Engineer: This site on an S-layer homology domain-containing protein from Paenibacillaceae mixes hydrophobic side chains with charged groups and loop backbone. A binder has to cover the greasy parts without leaving polar groups stripped of water and unpaired.

The target is: MSEGIVKGYTDGTFKPNATVTRAEFAVMLMNALKPAGNGVELGFTDTIPAWAEKSIAQALEAKIIRGYEDVTFRPAASITRSELAVMIARAAGVDLTTAASTGFADDREIPSWAQGAVAAMKKLSIVSGRNGNVFAPNETATRAEAVTIIMNLLQTK

Our starting 79-residue minibinder is: SEELRRAGRAGYRLLLQELLGDIVSVLMEAAGDDDDDDEEMTPEERAFIITLLRMRIARVTDPEKRARYEEDLRILESQ

The two are predicted to dock like this:
Amino acid sequence: MSEGIVKGYTDGTFKPNATVTRAEFAVMLMNALKPAGNGVELGFTDTIPAWAEKSIAQALEAKIIRGYEDVTFRPAASITRSELAVMIARAAGVDLTTAASTGFADDREIPSWAQGAVAAMKKLSIVSGRNGNVFAPNETATRAEAVTIIMNLLQTK
Amino acid sequence: SEELRRAGRAGYRLLLQELLGDIVSVLMEAAGDDDDDDEEMTPEERAFIITLLRMRIARVTDPEKRARYEEDLRILESQ
């Protein structure tokens, strides 16, 4: 029985320069990919908001997310550009073998765990960087950046 | 006029819905803000919609949709 999704028009504001949380990004990405599976049972120690549970479960099943060593997901944390690139690269299914460099001006600031993903996403033109050919690995992603990157991913399929 | 409606905040919301579907719905609902439809887009909103329109125009095959998106783009770029 369908609930008021047809009536669930958003009449709020989309603020393109605002940040996006890890949970919000997972939901956006899974809504774009529309995976067939129902996801795996969540075992994170922190509280996952109900509206994100299915999407996070699906992302775990697809190996798009892993969580942190302390068994947290941190759903309310703003997603960094490095985290976003890794999630997108995993969603793209590309080889994440470490590249010698990413081609961004701030290559040395990119953490080793993200270098392969960032290099691959730049090569495929899914991630283009900011002014001055800067990736900015530790800065938070904006909502506009997250959407644009998802749309670029969808166009590679 | 349709041009004024498409250039304002109501037009921004309609284009987001048409171009993105449910991808961003979680962000719209989380914001919960009902801005006045008579307000203009912010420069950031305009730049974002222009980017999305360009991406769609590059891929759309339906000539009627392409013409509509190109018209929207011209209106937004003229501001």

Analyst: Every structure and binding outcome here is computed rather than measured. At the start, binder helices 2, 3 and 4 gather around target Phe14, with helices 3 and 4 also lying against the target's helices.

Engineer: Is L20A/A31D/D34G predicted to strengthen or weaken binding?

Analyst: It is predicted to strengthen it, and becomes the current lead. Binder loop residue Leu20 rests on target Val147 and Met151, whereas alanine only grazes them. Binder Ile23 and Val24 now reach Val147, and Leu52 reaches Met151, so trimming the loop may let the helices settle closer. Binder Asp31 and Gly34 make no lasting contact, but no mutation can take sole credit.

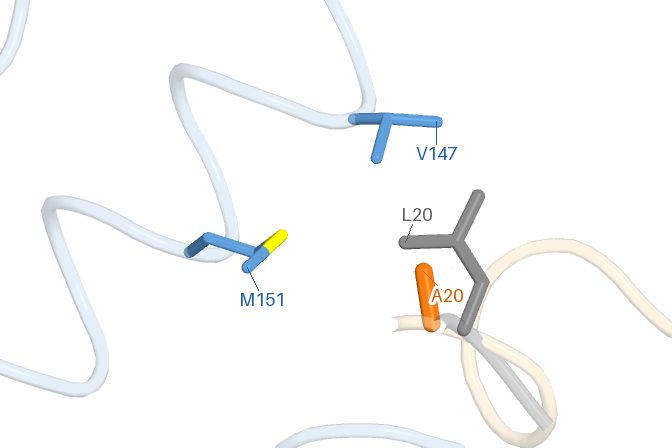
L20A beside target Val147 and Met151, with the old side chain gray, the new one orange and target residues blue. Only one of the repeated predictions is pictured each time, with dashes for its possible hydrogen bonds; the discussion ignores those that don't recur across predictions.

Engineer: Would swapping the current lead for L16A/L19K/I23L improve our hit?

Analyst: No, a large setback is predicted, with no reliable bound arrangement. In the lead, binder Leu16 covers target Phe14, Leu19 brushes target Met151, and Ile23 nestles among target Met28, Ala32, Val147 and Ile150. Shrinking, charging and reshaping these side chains together probably spoils the hydrophobic fit.

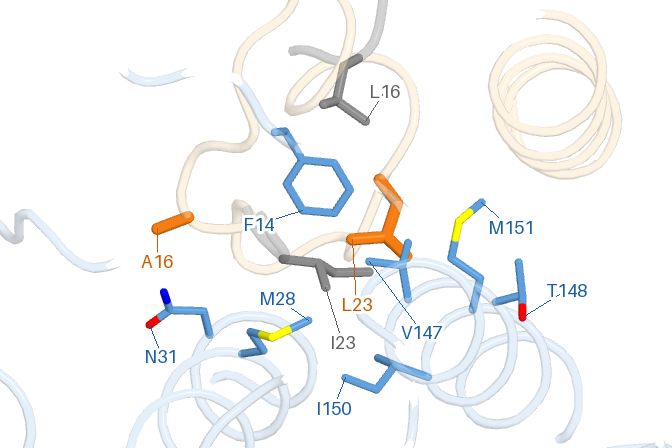
I23L and L16A overlaid on the lead's pose, near target Phe14, Met28, Val147 and Ile150.

Engineer: Is A30D/E45D/M55A a stronger or weaker binder than the lead?

Analyst: Much weaker, by prediction. Alanine gives up the packing of binder Met55, in helix 4, against target Thr148, Met151 and Asn152. Binder position 45 moves from target Pro16 to Thr13 and the Lys15 backbone, while Asp30 hardly reaches target Thr10. The binder shifts, perhaps for want of the methionine's support.

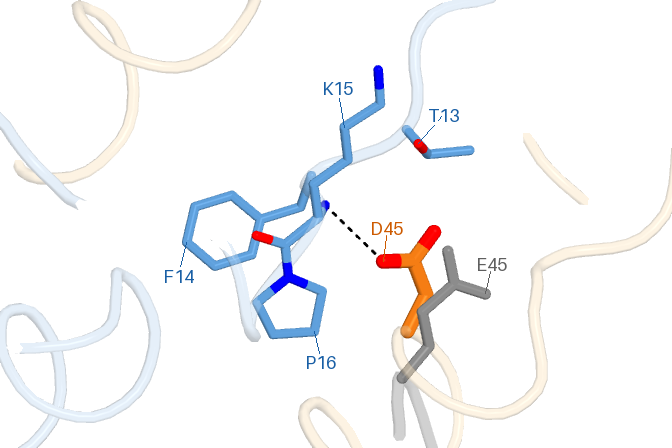
E45D beside target Thr13, Phe14, Lys15 and Pro16.

Engineer: Describe how L19F/I23A/R59E binds compared with the lead.

Analyst: It is expected to bind far more weakly. Binder Ala23, in helix 3, only skims target Met28 and Ala32 and loses Val147 and Ile150. Binder Phe19 stays marginal, and Glu59 adds a hydrogen bond to target Gln155, which apparently cannot repay the lost packing.

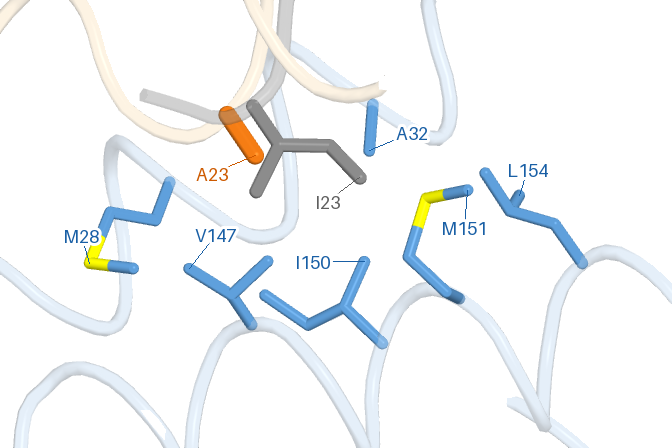
I23A beside target Met28, Ala32, Val147 and Ile150.

Engineer: Does D72N strengthen or weaken binding?

Analyst: Neither; predicted binding stays about the same. This binder position in helix 5 has no persistent target contact as either acid or amide.

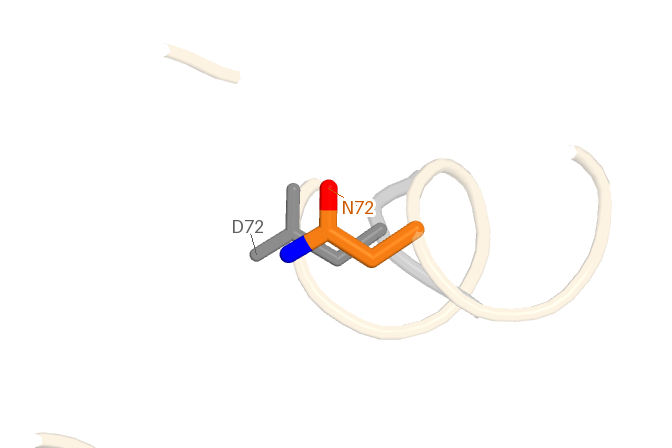
D72N, with no target residue close enough to draw.

Engineer: Would adopting E44Q improve our hit?

Analyst: No, it is modelled as a lateral change. Both side chains lean from binder helix 4 onto target Asn17, suggesting that this contact needs no charge.

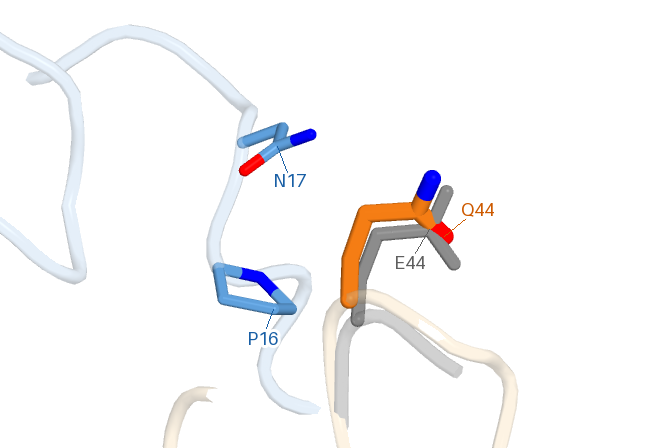
E44Q beside target Pro16 and Asn17.

Engineer: Is the D22T mutant stronger or weaker?

Analyst: Neither, it is predicted to be about on par. Binder Asp22, in helix 3, makes a salt bridge to target Lys34 and a backbone hydrogen bond to target Asn31. Threonine trades both for packing against Asn31, so the salt bridge seems dispensable. The lead keeps aspartate.

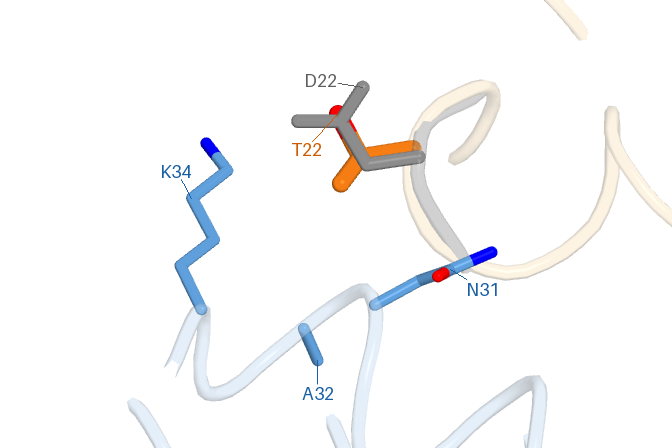
D22T beside target Asn31, Ala32 and Lys34.

Engineer: How does L16E/D22T/L27M bind compared with the lead?

Analyst: Far more weakly in the prediction, which finds no convincing placement. Since D22T alone is tolerated, suspicion falls on the others. Binder Glu16 puts charge where leucine covers target Phe14, and flexible Met27 replaces a leucine fitted among target Phe14, Glu24, Met28 and Arg143.

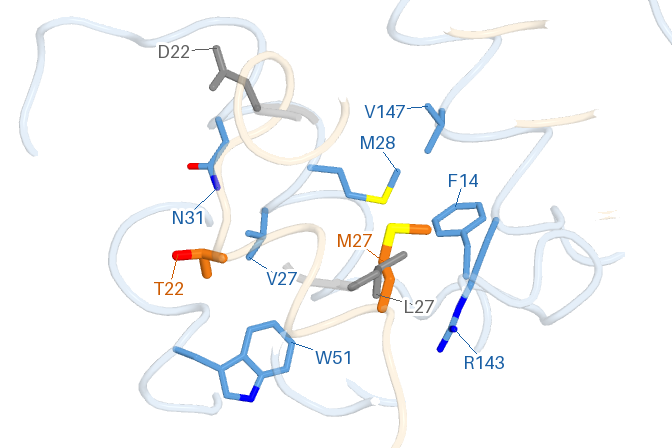
L27M and D22T near target Phe14, Met28, Asn31 and Arg143.

Engineer: Is Y12F predicted to strengthen or weaken binding?

Analyst: It is predicted to strengthen it, and joins the lead. Binder position 12, in helix 2, loses its hydrogen bond to the target Phe14 backbone but keeps its ring against that residue. Binder Arg13 and Asp31 gain hydrogen bonds to target Gly12 and Thr10, and Arg9 meets target Thr13. Although a few packing contacts go, removing the hydroxyl may seat the binder better along this loop.

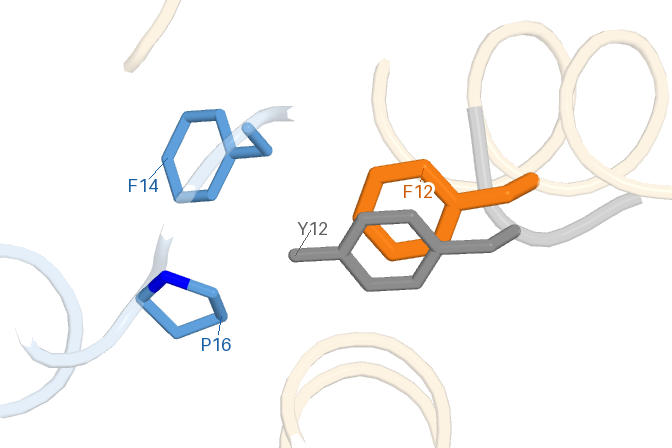
Y12F beside target Phe14 and Pro16.

Engineer: Would swapping this lead for D22P/E44D/L52F be an improvement?

Analyst: No, it is a large predicted setback. Binder Pro22 loses the salt bridge to target Lys34, Asp44 hydrogen-bonds to target Asn17, and Phe52 spreads from target Met151 onto Val147 and Thr148. The binder moves, breaking its Asp31 links to target Thr10 and Arg143 and its Glu45 hydrogen bond to target Phe14. The bulkier ring or rigid proline could be responsible.

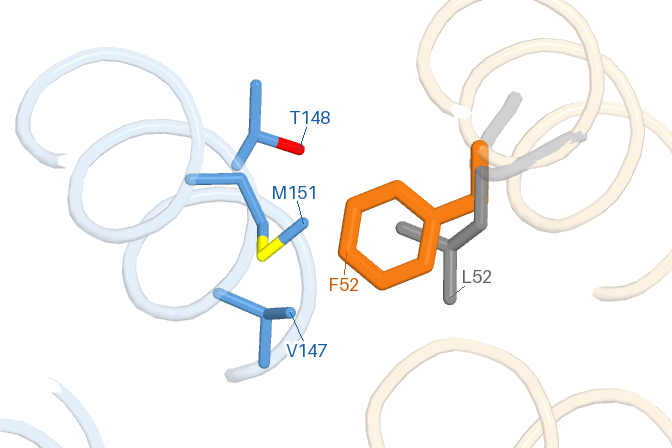
L52F beside target Val147, Thr148 and Met151.

Engineer: Is L16F/E45D/F48E stronger or weaker than the lead?

Analyst: Much weaker, as computed, with no dependable binding mode. In the lead's helix 4, Phe48 spans target Phe14, Pro16, Ala144 and Val147. Burying a carboxylate there is probably costly, though the mutations at binder Leu16 and Glu45 also alter partners of target Phe14.

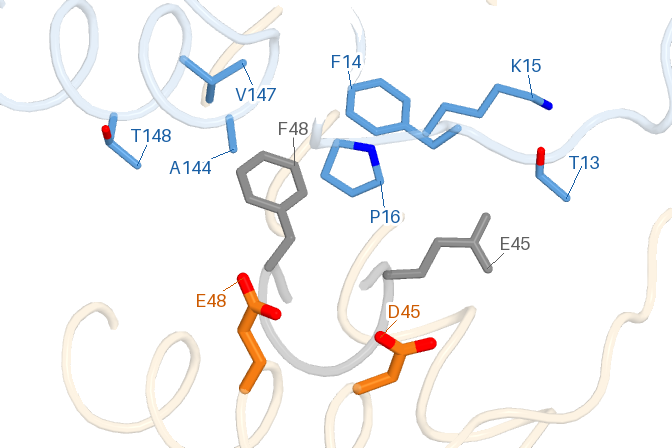
F48E and E45D overlaid on the lead's pose, near target Phe14, Pro16, Ala144 and Val147.

Engineer: Describe how E39A binds relative to the lead.

Analyst: It is predicted to bind much as the lead does, and is not kept. Neither version of this binder loop residue holds the target. The hydrogen bond from binder Arg13 to target Gly12 disappears without apparent cost.

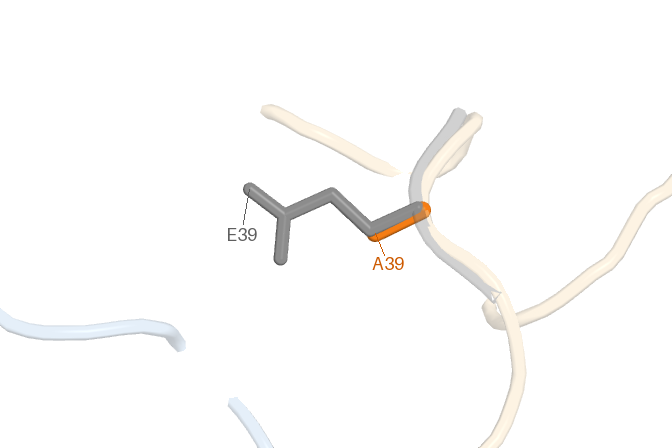
E39A, with no target residue near enough to show.

Engineer: Does I23P/L27K/F48V strengthen or weaken binding?

Analyst: It is predicted to weaken it greatly, leaving no trustworthy complex. All three binder positions normally cover hydrophobic target surface. Proline may distort helix 3, lysine brings charge beside target Phe14 and Met28, and valine lacks phenylalanine's reach.

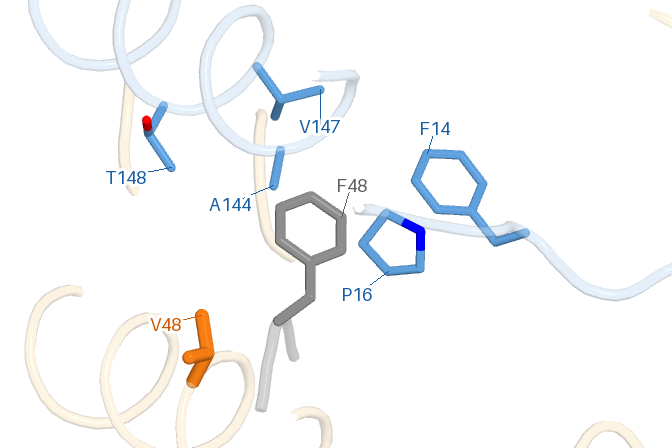
F48V overlaid on the lead's pose, near target Phe14, Pro16, Ala144 and Val147.

Engineer: Would moving to R9K/I23S/F48Q improve our hit?

Analyst: No, a severe setback is expected, and the binder's placement is uncertain. Lysine preserves the charge of binder Arg9, which touches target Thr13. The likelier trouble is putting polar groups at binder positions 23 and 48, both hydrophobic partners of target Val147.

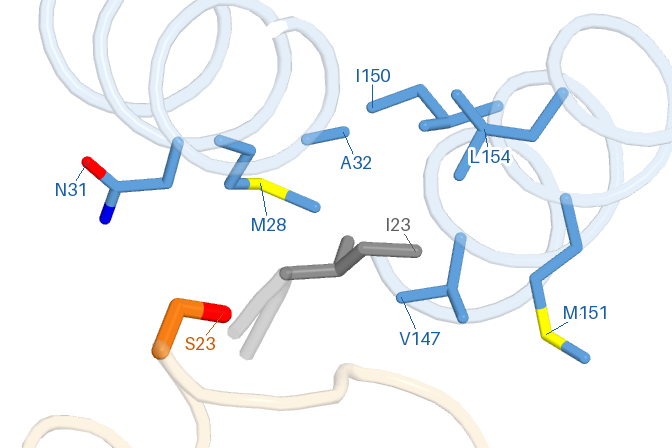
I23S overlaid on the lead's pose, near target Met28, Val147 and Ile150.

Engineer: Is R9N/L16F/G32A a stronger or weaker binder?

Analyst: Far weaker, by prediction. Binder Asn9 lets go of target Thr13, and loop residue Ala32 loses glycine's faint touch on target Thr10. Binder Phe16 still meets target Phe14, but the binder shifts and its Asp31 loses the hydrogen bond to Thr10. These contacts do not single out a cause.

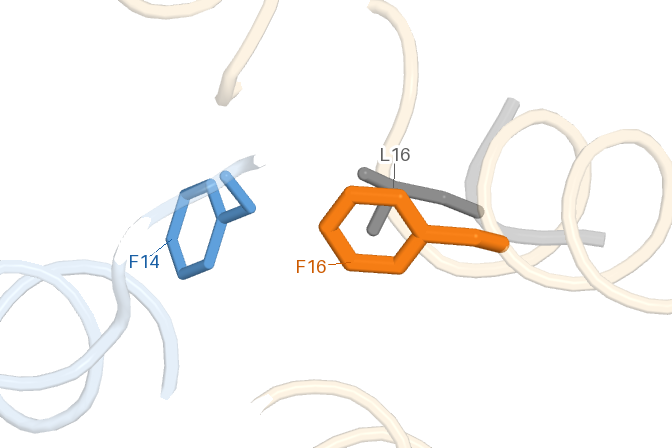
L16F beside target Phe14.

Engineer: How does I23G/L27V/E45D bind compared with the lead?

Analyst: It is modelled as binding much more weakly, without a credible docked position. Glycine removes the binder side chain facing target Met28, Val147 and Ile150. Valine and aspartate shorten two partners of target Phe14, so the mutant probably leaves gaps.

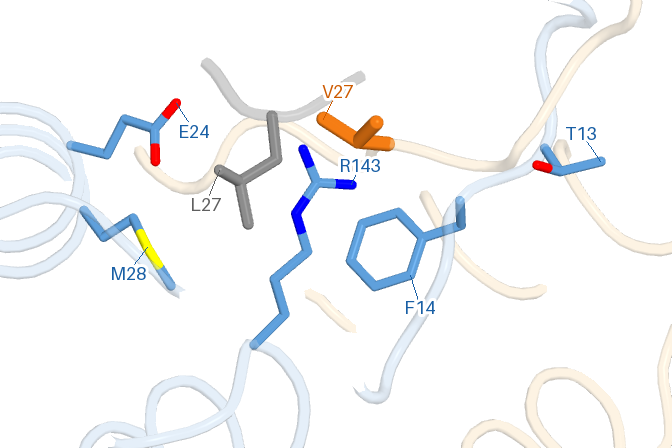
L27V overlaid on the lead's pose, near target Phe14, Glu24, Met28 and Arg143.

Engineer: Is M28E/A30R/E64V predicted to strengthen or weaken binding?

Analyst: It is predicted to strengthen it, and becomes the lead. In binder helix 3, Ala30 only grazes target Thr10, whereas arginine lies against target Trp51 and forms a salt bridge with target Glu24. Binder position 28 gives up its contact with target Phe14, and position 64 stays off the interface. The arginine is a plausible source of the gain, though it is not tested alone.

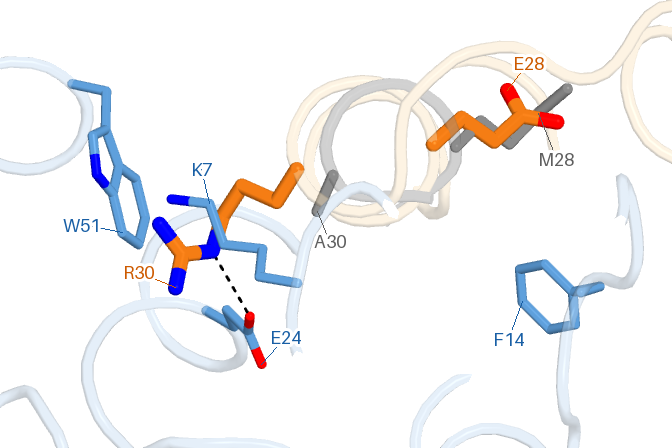
A30R and M28E near target Phe14, Glu24 and Trp51.

Engineer: Which design is best overall?

Analyst: The one carrying Y12F/L20A/M28E/A30R/A31D/D34G/E64V. It is predicted to bind far better than the start, with a confidently modelled interface.

Its sequence is: SEELRRAGRAGFRLLLQELAGDIVSVLEERDGDGDDDDEEMTPEERAFIITLLRMRIARVTDPVKRARYEEDLRILESQ

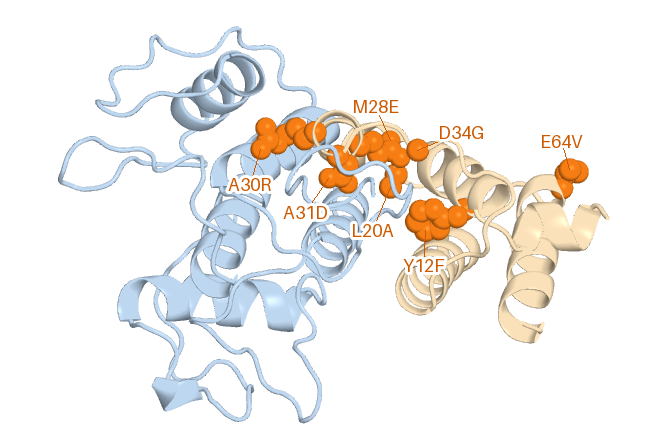
The final complex, with the target pale blue, the binder pale orange and side chains that differ from the start as orange spheres.

Engineer: What does this target want from a binder?

Analyst: The predictions favor hydrophobic cover for target Phe14 from binder Phe12, Leu16, Val24, Leu27 and Phe48, with phenylalanine preferred to tyrosine at 12. Binder Ile23, Leu52 and Met55 extend that cover over the target's helices, and a small residue at 20 seems to suit them.

Around this core, the favored design pairs binder Arg30 with target Glu24, Asp31 with target Arg143, and Glu45 with the target Phe14 backbone. Binder charges at 22, 39, 44 and 72 appear individually optional.

The predictions disfavor combinations that shrink binder positions 16, 23, 27 or 48 or make them polar, though none is tested singly. They also disfavor mutants that gain local contacts while moving the whole binder out of its seat.